# Design review: a nanobody against a MurR/RpiR family transcriptional regulator

Target sequence, from the Rhizobium/Agrobacterium group: MEAKAEVQKPKTVLDLESMLAVQGVTLSFRQERVARFAVAYPEIVAFGTANSLAVRCSVTQSTVVRLAISLGFESYREFRRVFRQHVKVNATYR

Starting nanobody (VHH): QVQLQESGGGLVQAGGSLRLSCKASGISTSDYINTWYRQAPGKERELVALINNDGEEVTVDSVKGRFTISRDNVQNTVYLEMNNLKPEDTAVYYCNAISPYYPDDYWGQGTQVTVSS

The site combined a helical face of the target, carrying I44, F47, S52, V55 and R56, with a stretch from helical R84 to the terminal loop residue R94. The binder's CDR2 gathered around target F47, its CDR3 reached along the helical face, and its framework lay against the target's tail. Numbering is sequential along each chain and follows no antibody scheme.

Every structure here, and every judgment of whether a mutation helped or hurt binding, was computed rather than measured. Each variant was made from the best design so far, called the reference, and compared with it. Mutations were carried forward only when a variant became the reference.

## 1. I98Q/P100F/D105E

In CDR3, I98 had rested on target I44, P100 had grazed target I44, S52 and R56, and D105 had formed a salt bridge with target R94. One would expect this variant to bind more tightly than the starting design, and it became the reference.

Q98 kept target I44 and added a hydrogen bond to target E43, F100 covered target I44, F47 and G48, and E105 preserved the salt bridge. Binder N52 stopped packing against target F47. The added hydrogen bond and buried aromatic surface may both have helped, but no mutation was isolated.

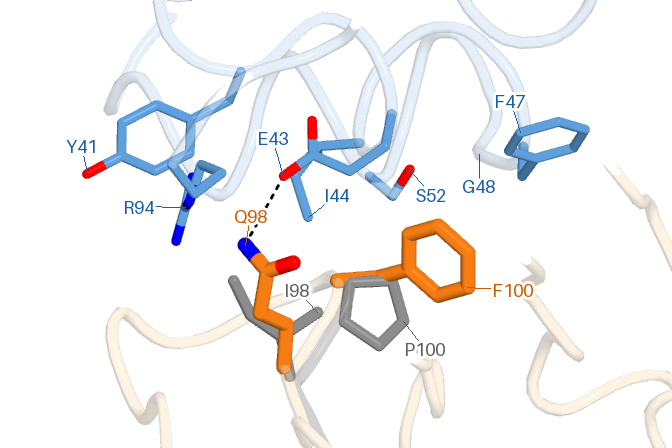
I98Q and P100F near target E43, I44, F47 and G48, with old side chains gray, new ones orange and target residues blue. Throughout, dashed lines are the polar contacts of just the one model drawn; only those that persist from model to model count as bonds in the text.

## 2. E56V/Q98I/S99E

CDR2 residue E56 had touched target F47 and paired with target R84. In CDR3, Q98 had engaged target E43 and I44, and the S99 backbone had hydrogen-bonded to target R56. By prediction, this mutant should bind far less avidly than the reference.

It could not be placed reliably on the target. Removing the side chains that bonded to target R84 and E43 was a plausible cause, though S99E may have contributed.

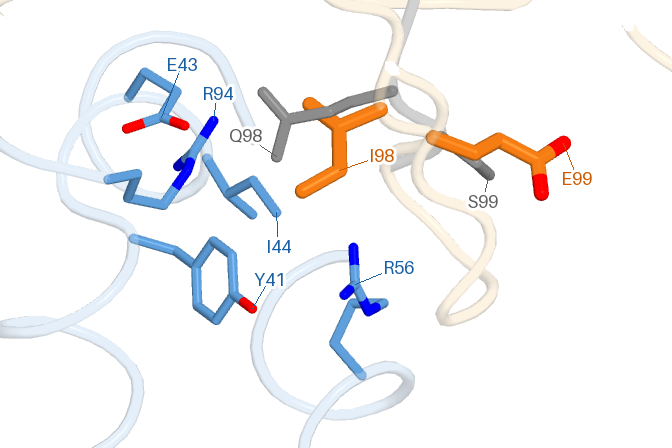
Q98I and S99E near target E43, I44 and R56.

## 3. V58L

V58, in CDR2, had lain against target F47 and K88. In models of the complex, the variant bound about as favorably as the reference and was not kept.

Leucine also reached target V87, and binder N52 regained its packing against target F47. The position appeared to have room for a larger aliphatic side chain without needing one.

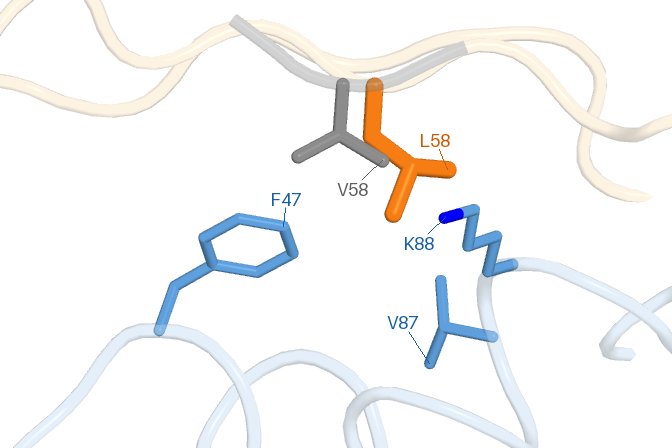
V58L beside target F47, V87 and K88.

## 4. Q98E

The side chain of CDR3 residue Q98 had hydrogen-bonded to target E43 and leaned on target I44. For this mutant, predicted binding was greatly diminished.

No dependable binding arrangement emerged. Glutamate has nearly the shape of glutamine, but replaces a hydrogen-bond donor with a negative charge, so repulsion from target E43 was the likely cause.

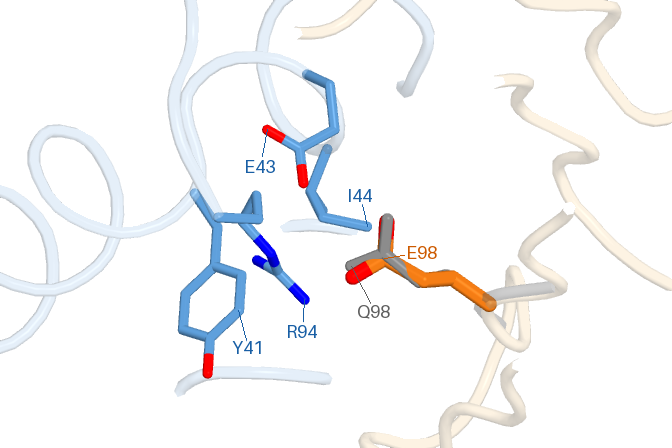
Q98E, overlaid on the reference pose, near target Y41, E43, I44 and R94.

## 5. Y101N

The ring of CDR3 residue Y101 had covered target S52 and V55. This mutation was predicted to weaken affinity sharply.

N101 only brushed target S52, V55 and R56. A short polar amide probably could not replace the broad surface that tyrosine had laid against this helix.

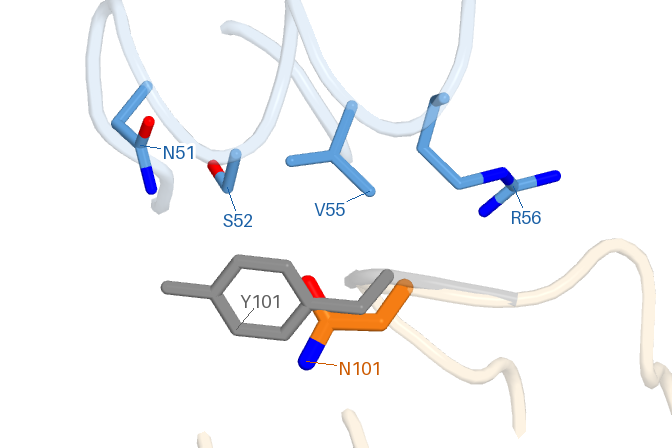
Y101N beside target N51, S52, V55 and R56.

## 6. L50S/F100L/Y101G/Y102L

CDR2 residue L50 had touched target F47. In CDR3, F100 had covered target I44, F47 and G48, Y101 had covered target S52 and V55, and the Y102 backbone had bonded to target R56. Should the binder carry these mutations, its affinity would be expected to fall steeply.

The modelled complex was too uncertain to assign contacts. Shrinking three packing side chains probably removed too much nonpolar surface, and glycine may also have loosened the loop.

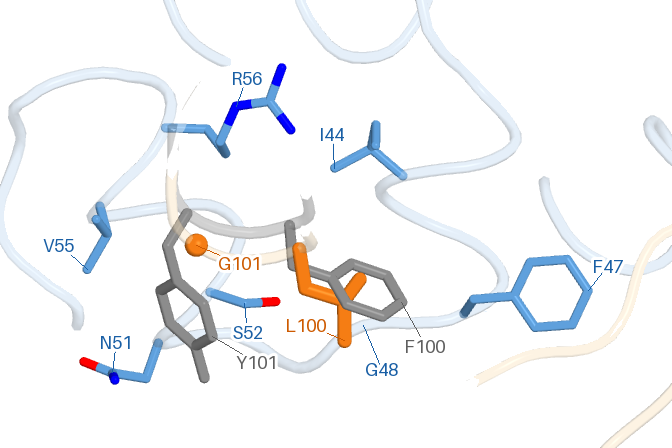
F100L and Y101G near target I44, F47, G48, S52 and V55.

## 7. Y102F

Y102, in CDR3, had hydrogen-bonded to target R56 through its backbone. One would expect this variant to bind about as tightly as the reference, which stayed in place.

F102 made the same bond, although binder W107 lost its packing against target R94. The tyrosine hydroxyl appeared dispensable, consistent with a contact made by the main chain.

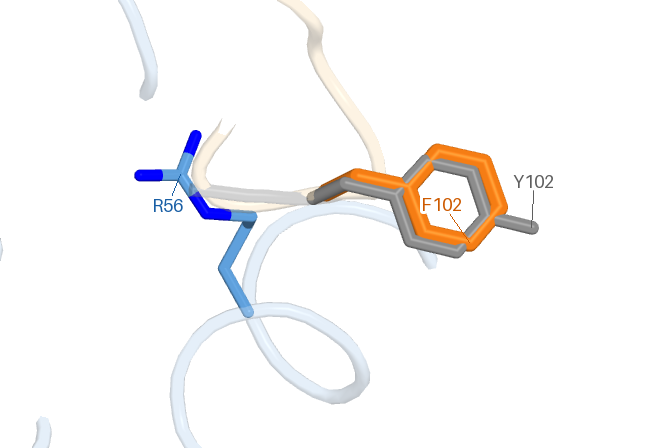
Y102F beside target R56.

## 8. Y101W

Binder Y101 had rested on the target helix at S52 and V55. According to the prediction, this mutant should bind much as the reference did, and it was not adopted.

Tryptophan retained both contacts and extended to target N51. Tyrosine probably already covered the useful part of this patch, leaving little for a larger ring to gain.

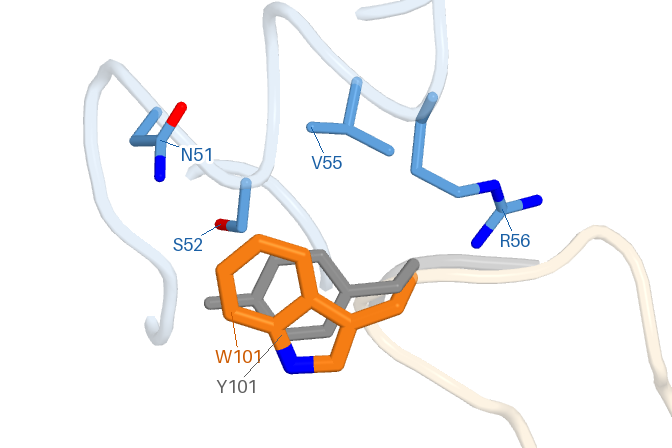
Y101W beside target N51, S52, V55 and R56.

## 9. I33L

In the reference, CDR1 residue I33 had touched target I44. In the modelled complex, this variant bound far more favorably, and it became the new reference.

L33 lay against target E43 instead, and binder L47 lost contact with target V87. These small shifts did not explain so large a gain. Leucine branches farther from the backbone than isoleucine and may simply have fitted the available space better.

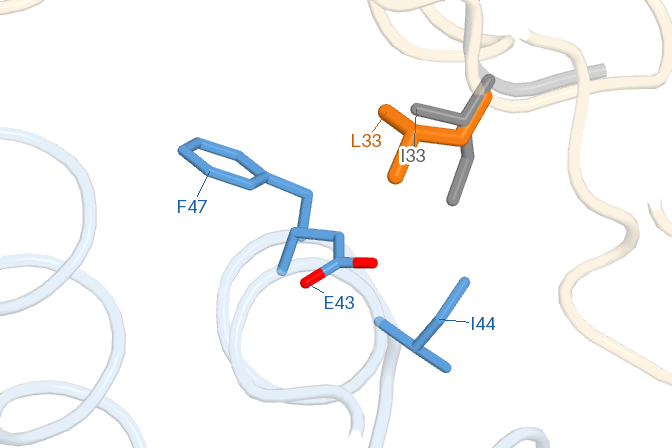
I33L beside target E43, I44 and F47.

## 10. L33F/L50Q/F100R/P103L

Binder L33 had contacted target E43, and binder L50 had contacted target F47. In CDR3, F100 had spanned target I44, F47 and G48, while P103 had skimmed target R56. Computed binding for this mutant was severely diminished.

The binder found no convincing position on the target. Placing polar glutamine and charged arginine against the hydrophobic patch around target F47 was a likely liability, though the four effects could not be separated.

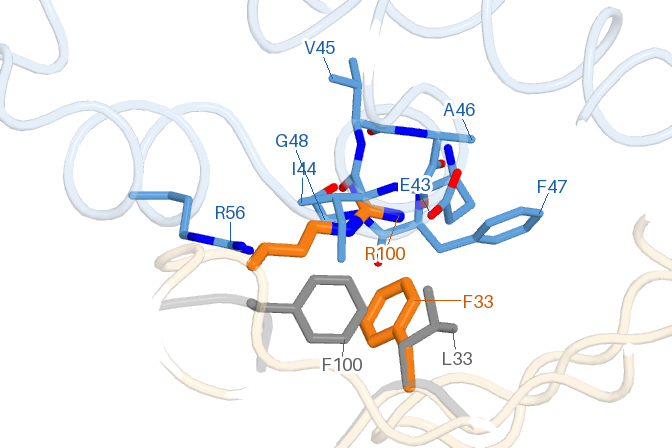
F100R and L33F, overlaid on the reference pose, near target E43, I44, F47 and G48.

## 11. L50Y

L50 had been one of the CDR2 side chains surrounding target F47. The mutation was predicted to weaken affinity relative to the reference.

Y50 kept that contact and added target E43 and V87. However, binder Y37 lost its hydrogen bond and packing with target R94 and met target Y93 instead, while binder E44 moved from target Y93 to T92. The bulkier ring may have shifted the framework along the tail, costing more than it gained.

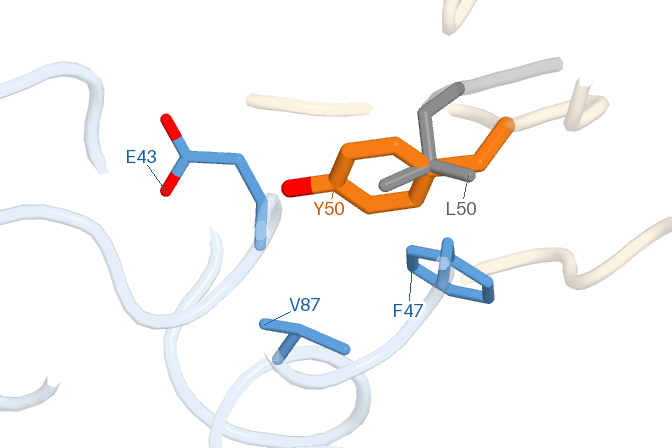
L50Y beside target E43, F47 and V87.

## 12. S28I/E57S/V58L

S28 in CDR1 and E57 in CDR2 had made no consistent contact, while binder V58 had touched target F47. With these mutations, the binder's affinity would be expected to hold roughly steady, and the reference was retained.

I28 stayed clear of the target, S57 grazed target F47, and L58 reached target F47, V87 and K88. Binder L33 gained target I44, while binder Y37 and E44 shifted as in variant 11. That rearrangement along the tail therefore did not always accompany a predicted loss.

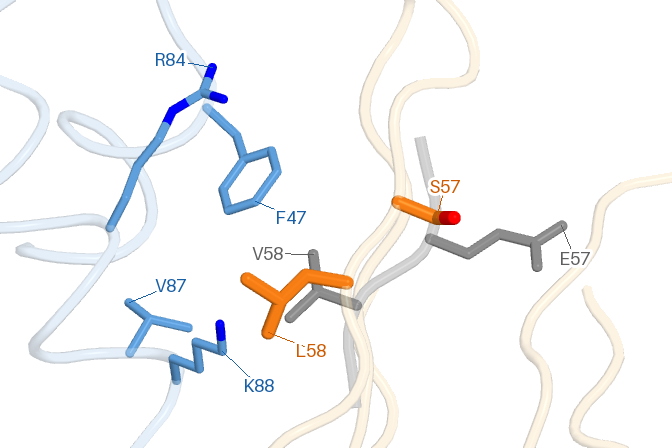
V58L and E57S near target F47, R84, V87 and K88.

## 13. L33D/S99Q/Y101F

Binder L33 had leaned on target E43. In CDR3, the S99 backbone had bonded to target R56, and Y101 had covered target S52 and V55. One would expect this variant to bind much more weakly than the reference.

Its placement was too doubtful to interpret. Aspartate beside target E43 suggested charge repulsion, as with Q98E, but the other two mutations could not be excluded.

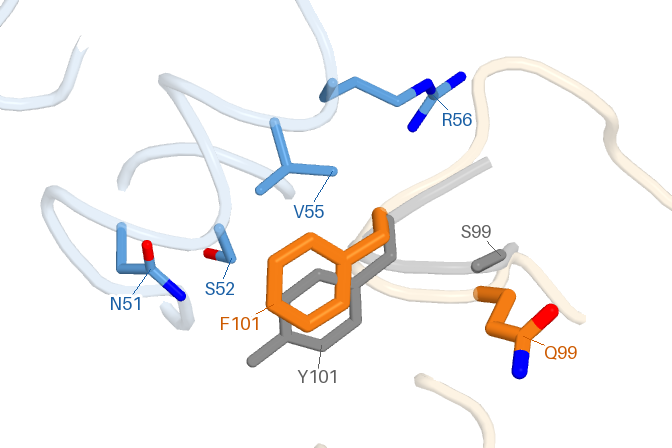
Y101F and S99Q, overlaid on the reference pose, near target S52, V55 and R56.

## 14. N52T/F100Y/Y101I/Y102M

CDR2 residue N52 had only brushed target F47. In CDR3, F100 had covered target I44, F47 and G48, Y101 had met target S52 and V55, and the Y102 backbone had bonded to target R56. As modelled, this mutant should bind about as well as the reference, so it was not carried forward.

T52 packed against target F47, Y100 kept target F47 and G48, and I101 and M102 preserved their predecessors' contacts. Binder L47 regained target V87, while binder S99 lost its bond to target R56. In this combination, an aliphatic side chain seemed able to replace the ring at position 101.

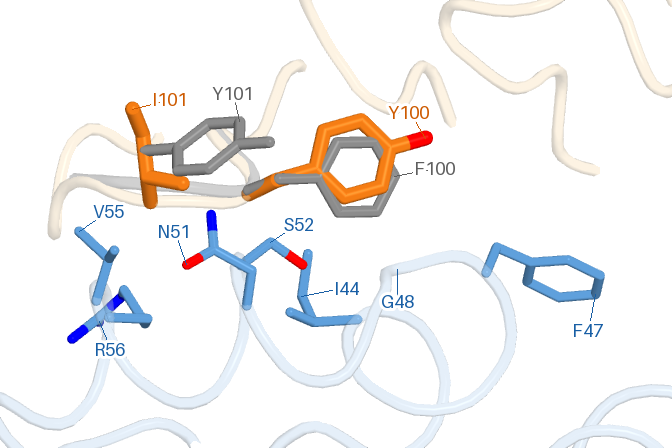
F100Y and Y101I near target I44, F47, G48, S52 and V55.

## 15. D54E/V58L/Q98R/S99D

In CDR2, D54 had lacked a lasting contact and V58 had touched target F47. In CDR3, Q98 had rested on target I44 and, in this reference, hydrogen-bonded to target E43 and R94; the S99 backbone had bonded to target R56. In the computed complex, the variant bound less favorably than the reference.

R98 kept target I44 and formed a salt bridge with target E43, but made no bond to target R94. D99 retained the backbone bond, L58 added target V87 and K88, and E54 remained free. Binder Y37 left target R94 and joined binder R45 at target Y93, which binder E44 no longer touched. The losses at target R94 may have outweighed the salt bridge, though no single mutation could be blamed.

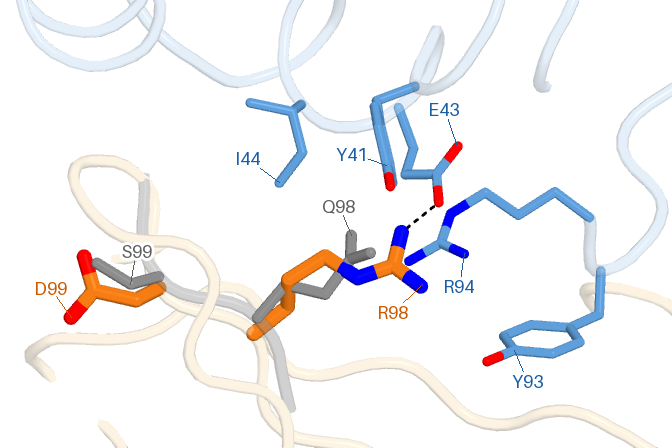
Q98R and S99D near target E43, I44, Y93 and R94.

## 16. L33F/N52P/Y101F/Y102L

Binder L33 had touched target E43, and binder N52 had skimmed target F47. In CDR3, Y101 had covered target S52 and V55, and the Y102 backbone had bonded to target R56. Predicted binding was diminished in this mutant.

F33 contacted target E43 and I44, P52 had no stable contact, and both CDR3 replacements kept the earlier interactions. The framework again shifted along the tail, with binder Y37 leaving target R94 and binder R45 gaining a backbone bond to target Y93. Crowding at position 33 or proline's constraint on CDR2 were possible causes.

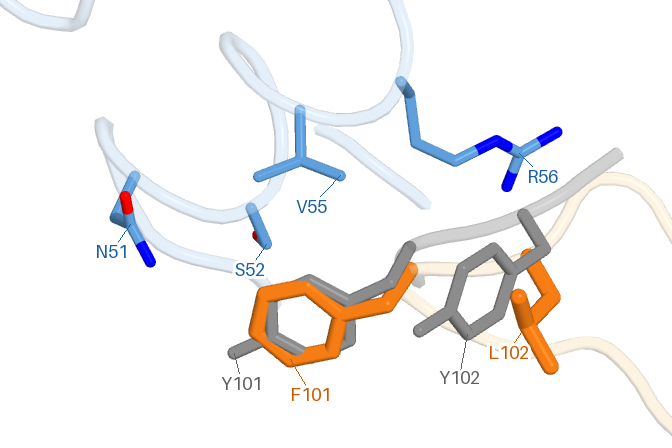
Y101F and Y102L near target N51, S52, V55 and R56.

## 17. N52D/E56I/Y101T

In CDR2, N52 had grazed target F47, while E56 had packed against that ring and formed a salt bridge with target R84. Binder Y101 had covered target S52 and V55. Together, these mutations were predicted to weaken affinity.

D52 still only grazed target F47, and T101 kept both helix contacts, but I56 no longer engaged the target. The lost salt bridge was the most visible explanation, although the smaller side chain at position 101 may also have mattered.

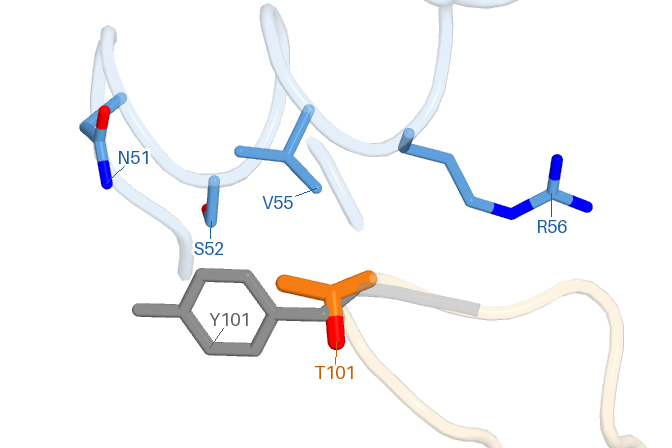
Y101T beside target N51, S52, V55 and R56.

## 18. S28I/T29V/N34M/V58L

CDR1 residues S28, T29 and N34 had made no persistent contact, and CDR2 residue V58 had touched target F47. Should the binder carry all four mutations, its affinity would be expected to rise, and this variant became the reference.

The three CDR1 replacements stayed off the target, while L58 met target F47, V87 and K88. Binder L33 gained target I44, binder L47 regained target V87, and binder N52 hydrogen-bonded to the backbone of target F47. Since V58L had been neutral earlier, both alone and with S28I/E57S, T29V or N34M may have helped by reshaping CDR1. Neither was tested alone.

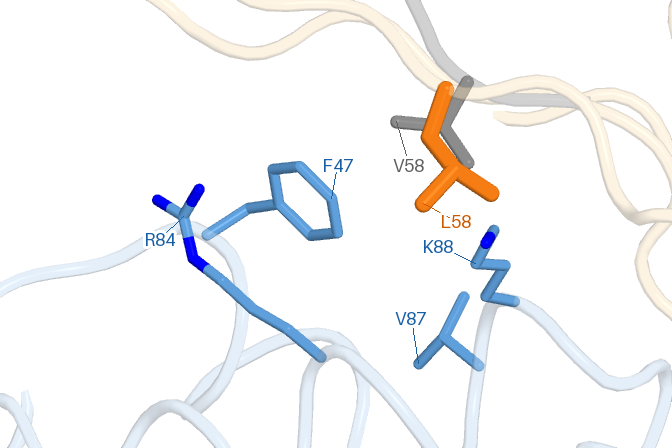
V58L beside target F47, R84, V87 and K88.

## The resulting design

The best design overall was variant 18: QVQLQESGGGLVQAGGSLRLSCKASGIIVSDYLMTWYRQAPGKERELVALINNDGEELTVDSVKGRFTISRDNVQNTVYLEMNNLKPEDTAVYYCNAQSFYYPDEYWGQGTQVTVSS

It carried S28I/T29V/I33L/N34M/V58L/I98Q/P100F/D105E, accumulated from variants 1, 9 and 18. It was predicted to bind far better than the starting nanobody, and its interface was modelled with confidence.

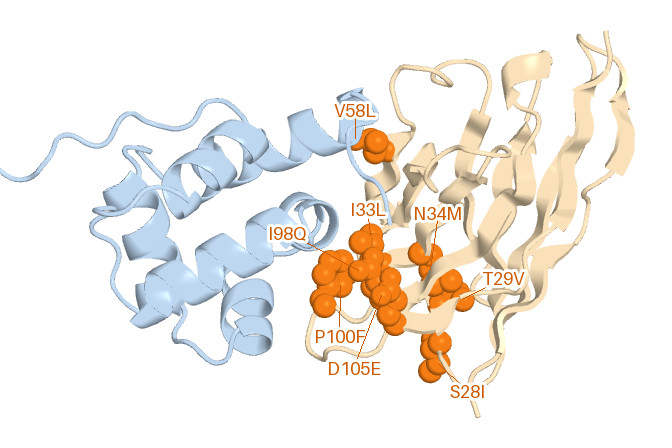
The whole final complex, with the target pale blue, the binder pale orange and side chains that differ from the start as orange spheres.

## What this target wants from a binder

The predictions favored a largely hydrophobic enclosure around target I44 and F47. It was built from binder L33 and L50, valine or leucine at 58, and an aromatic ring at 100. Leucine at 33 was the only gain traced to a single mutation. Along target S52 and V55, binder position 101 needed substantial nonpolar surface: tyrosine and tryptophan served, as did isoleucine in one combination. Position 102 bonded to target R56 through its backbone and tolerated other side chains.

The favored polar partners were a neutral glutamine at binder position 98 for target E43, glutamate at 56 for target R84, and an acidic residue at 105 for target R94. Framework residues Y37, E44 to L47, V60 to S62 and W107 held the target from V87 to R94, partly through backbone hydrogen bonds. They were never mutated, so their preferences remained untested.

The predictions argued most directly against an acid at binder position 98, asparagine at 101 and tyrosine at 50. Combined mutations also cautioned against an acid at 33, polar replacements for L50 and F100, and loss of binder E56. Extra contacts alone were a poor guide, since V58L, Y101W and L50Y each touched more of the target without improving predicted binding.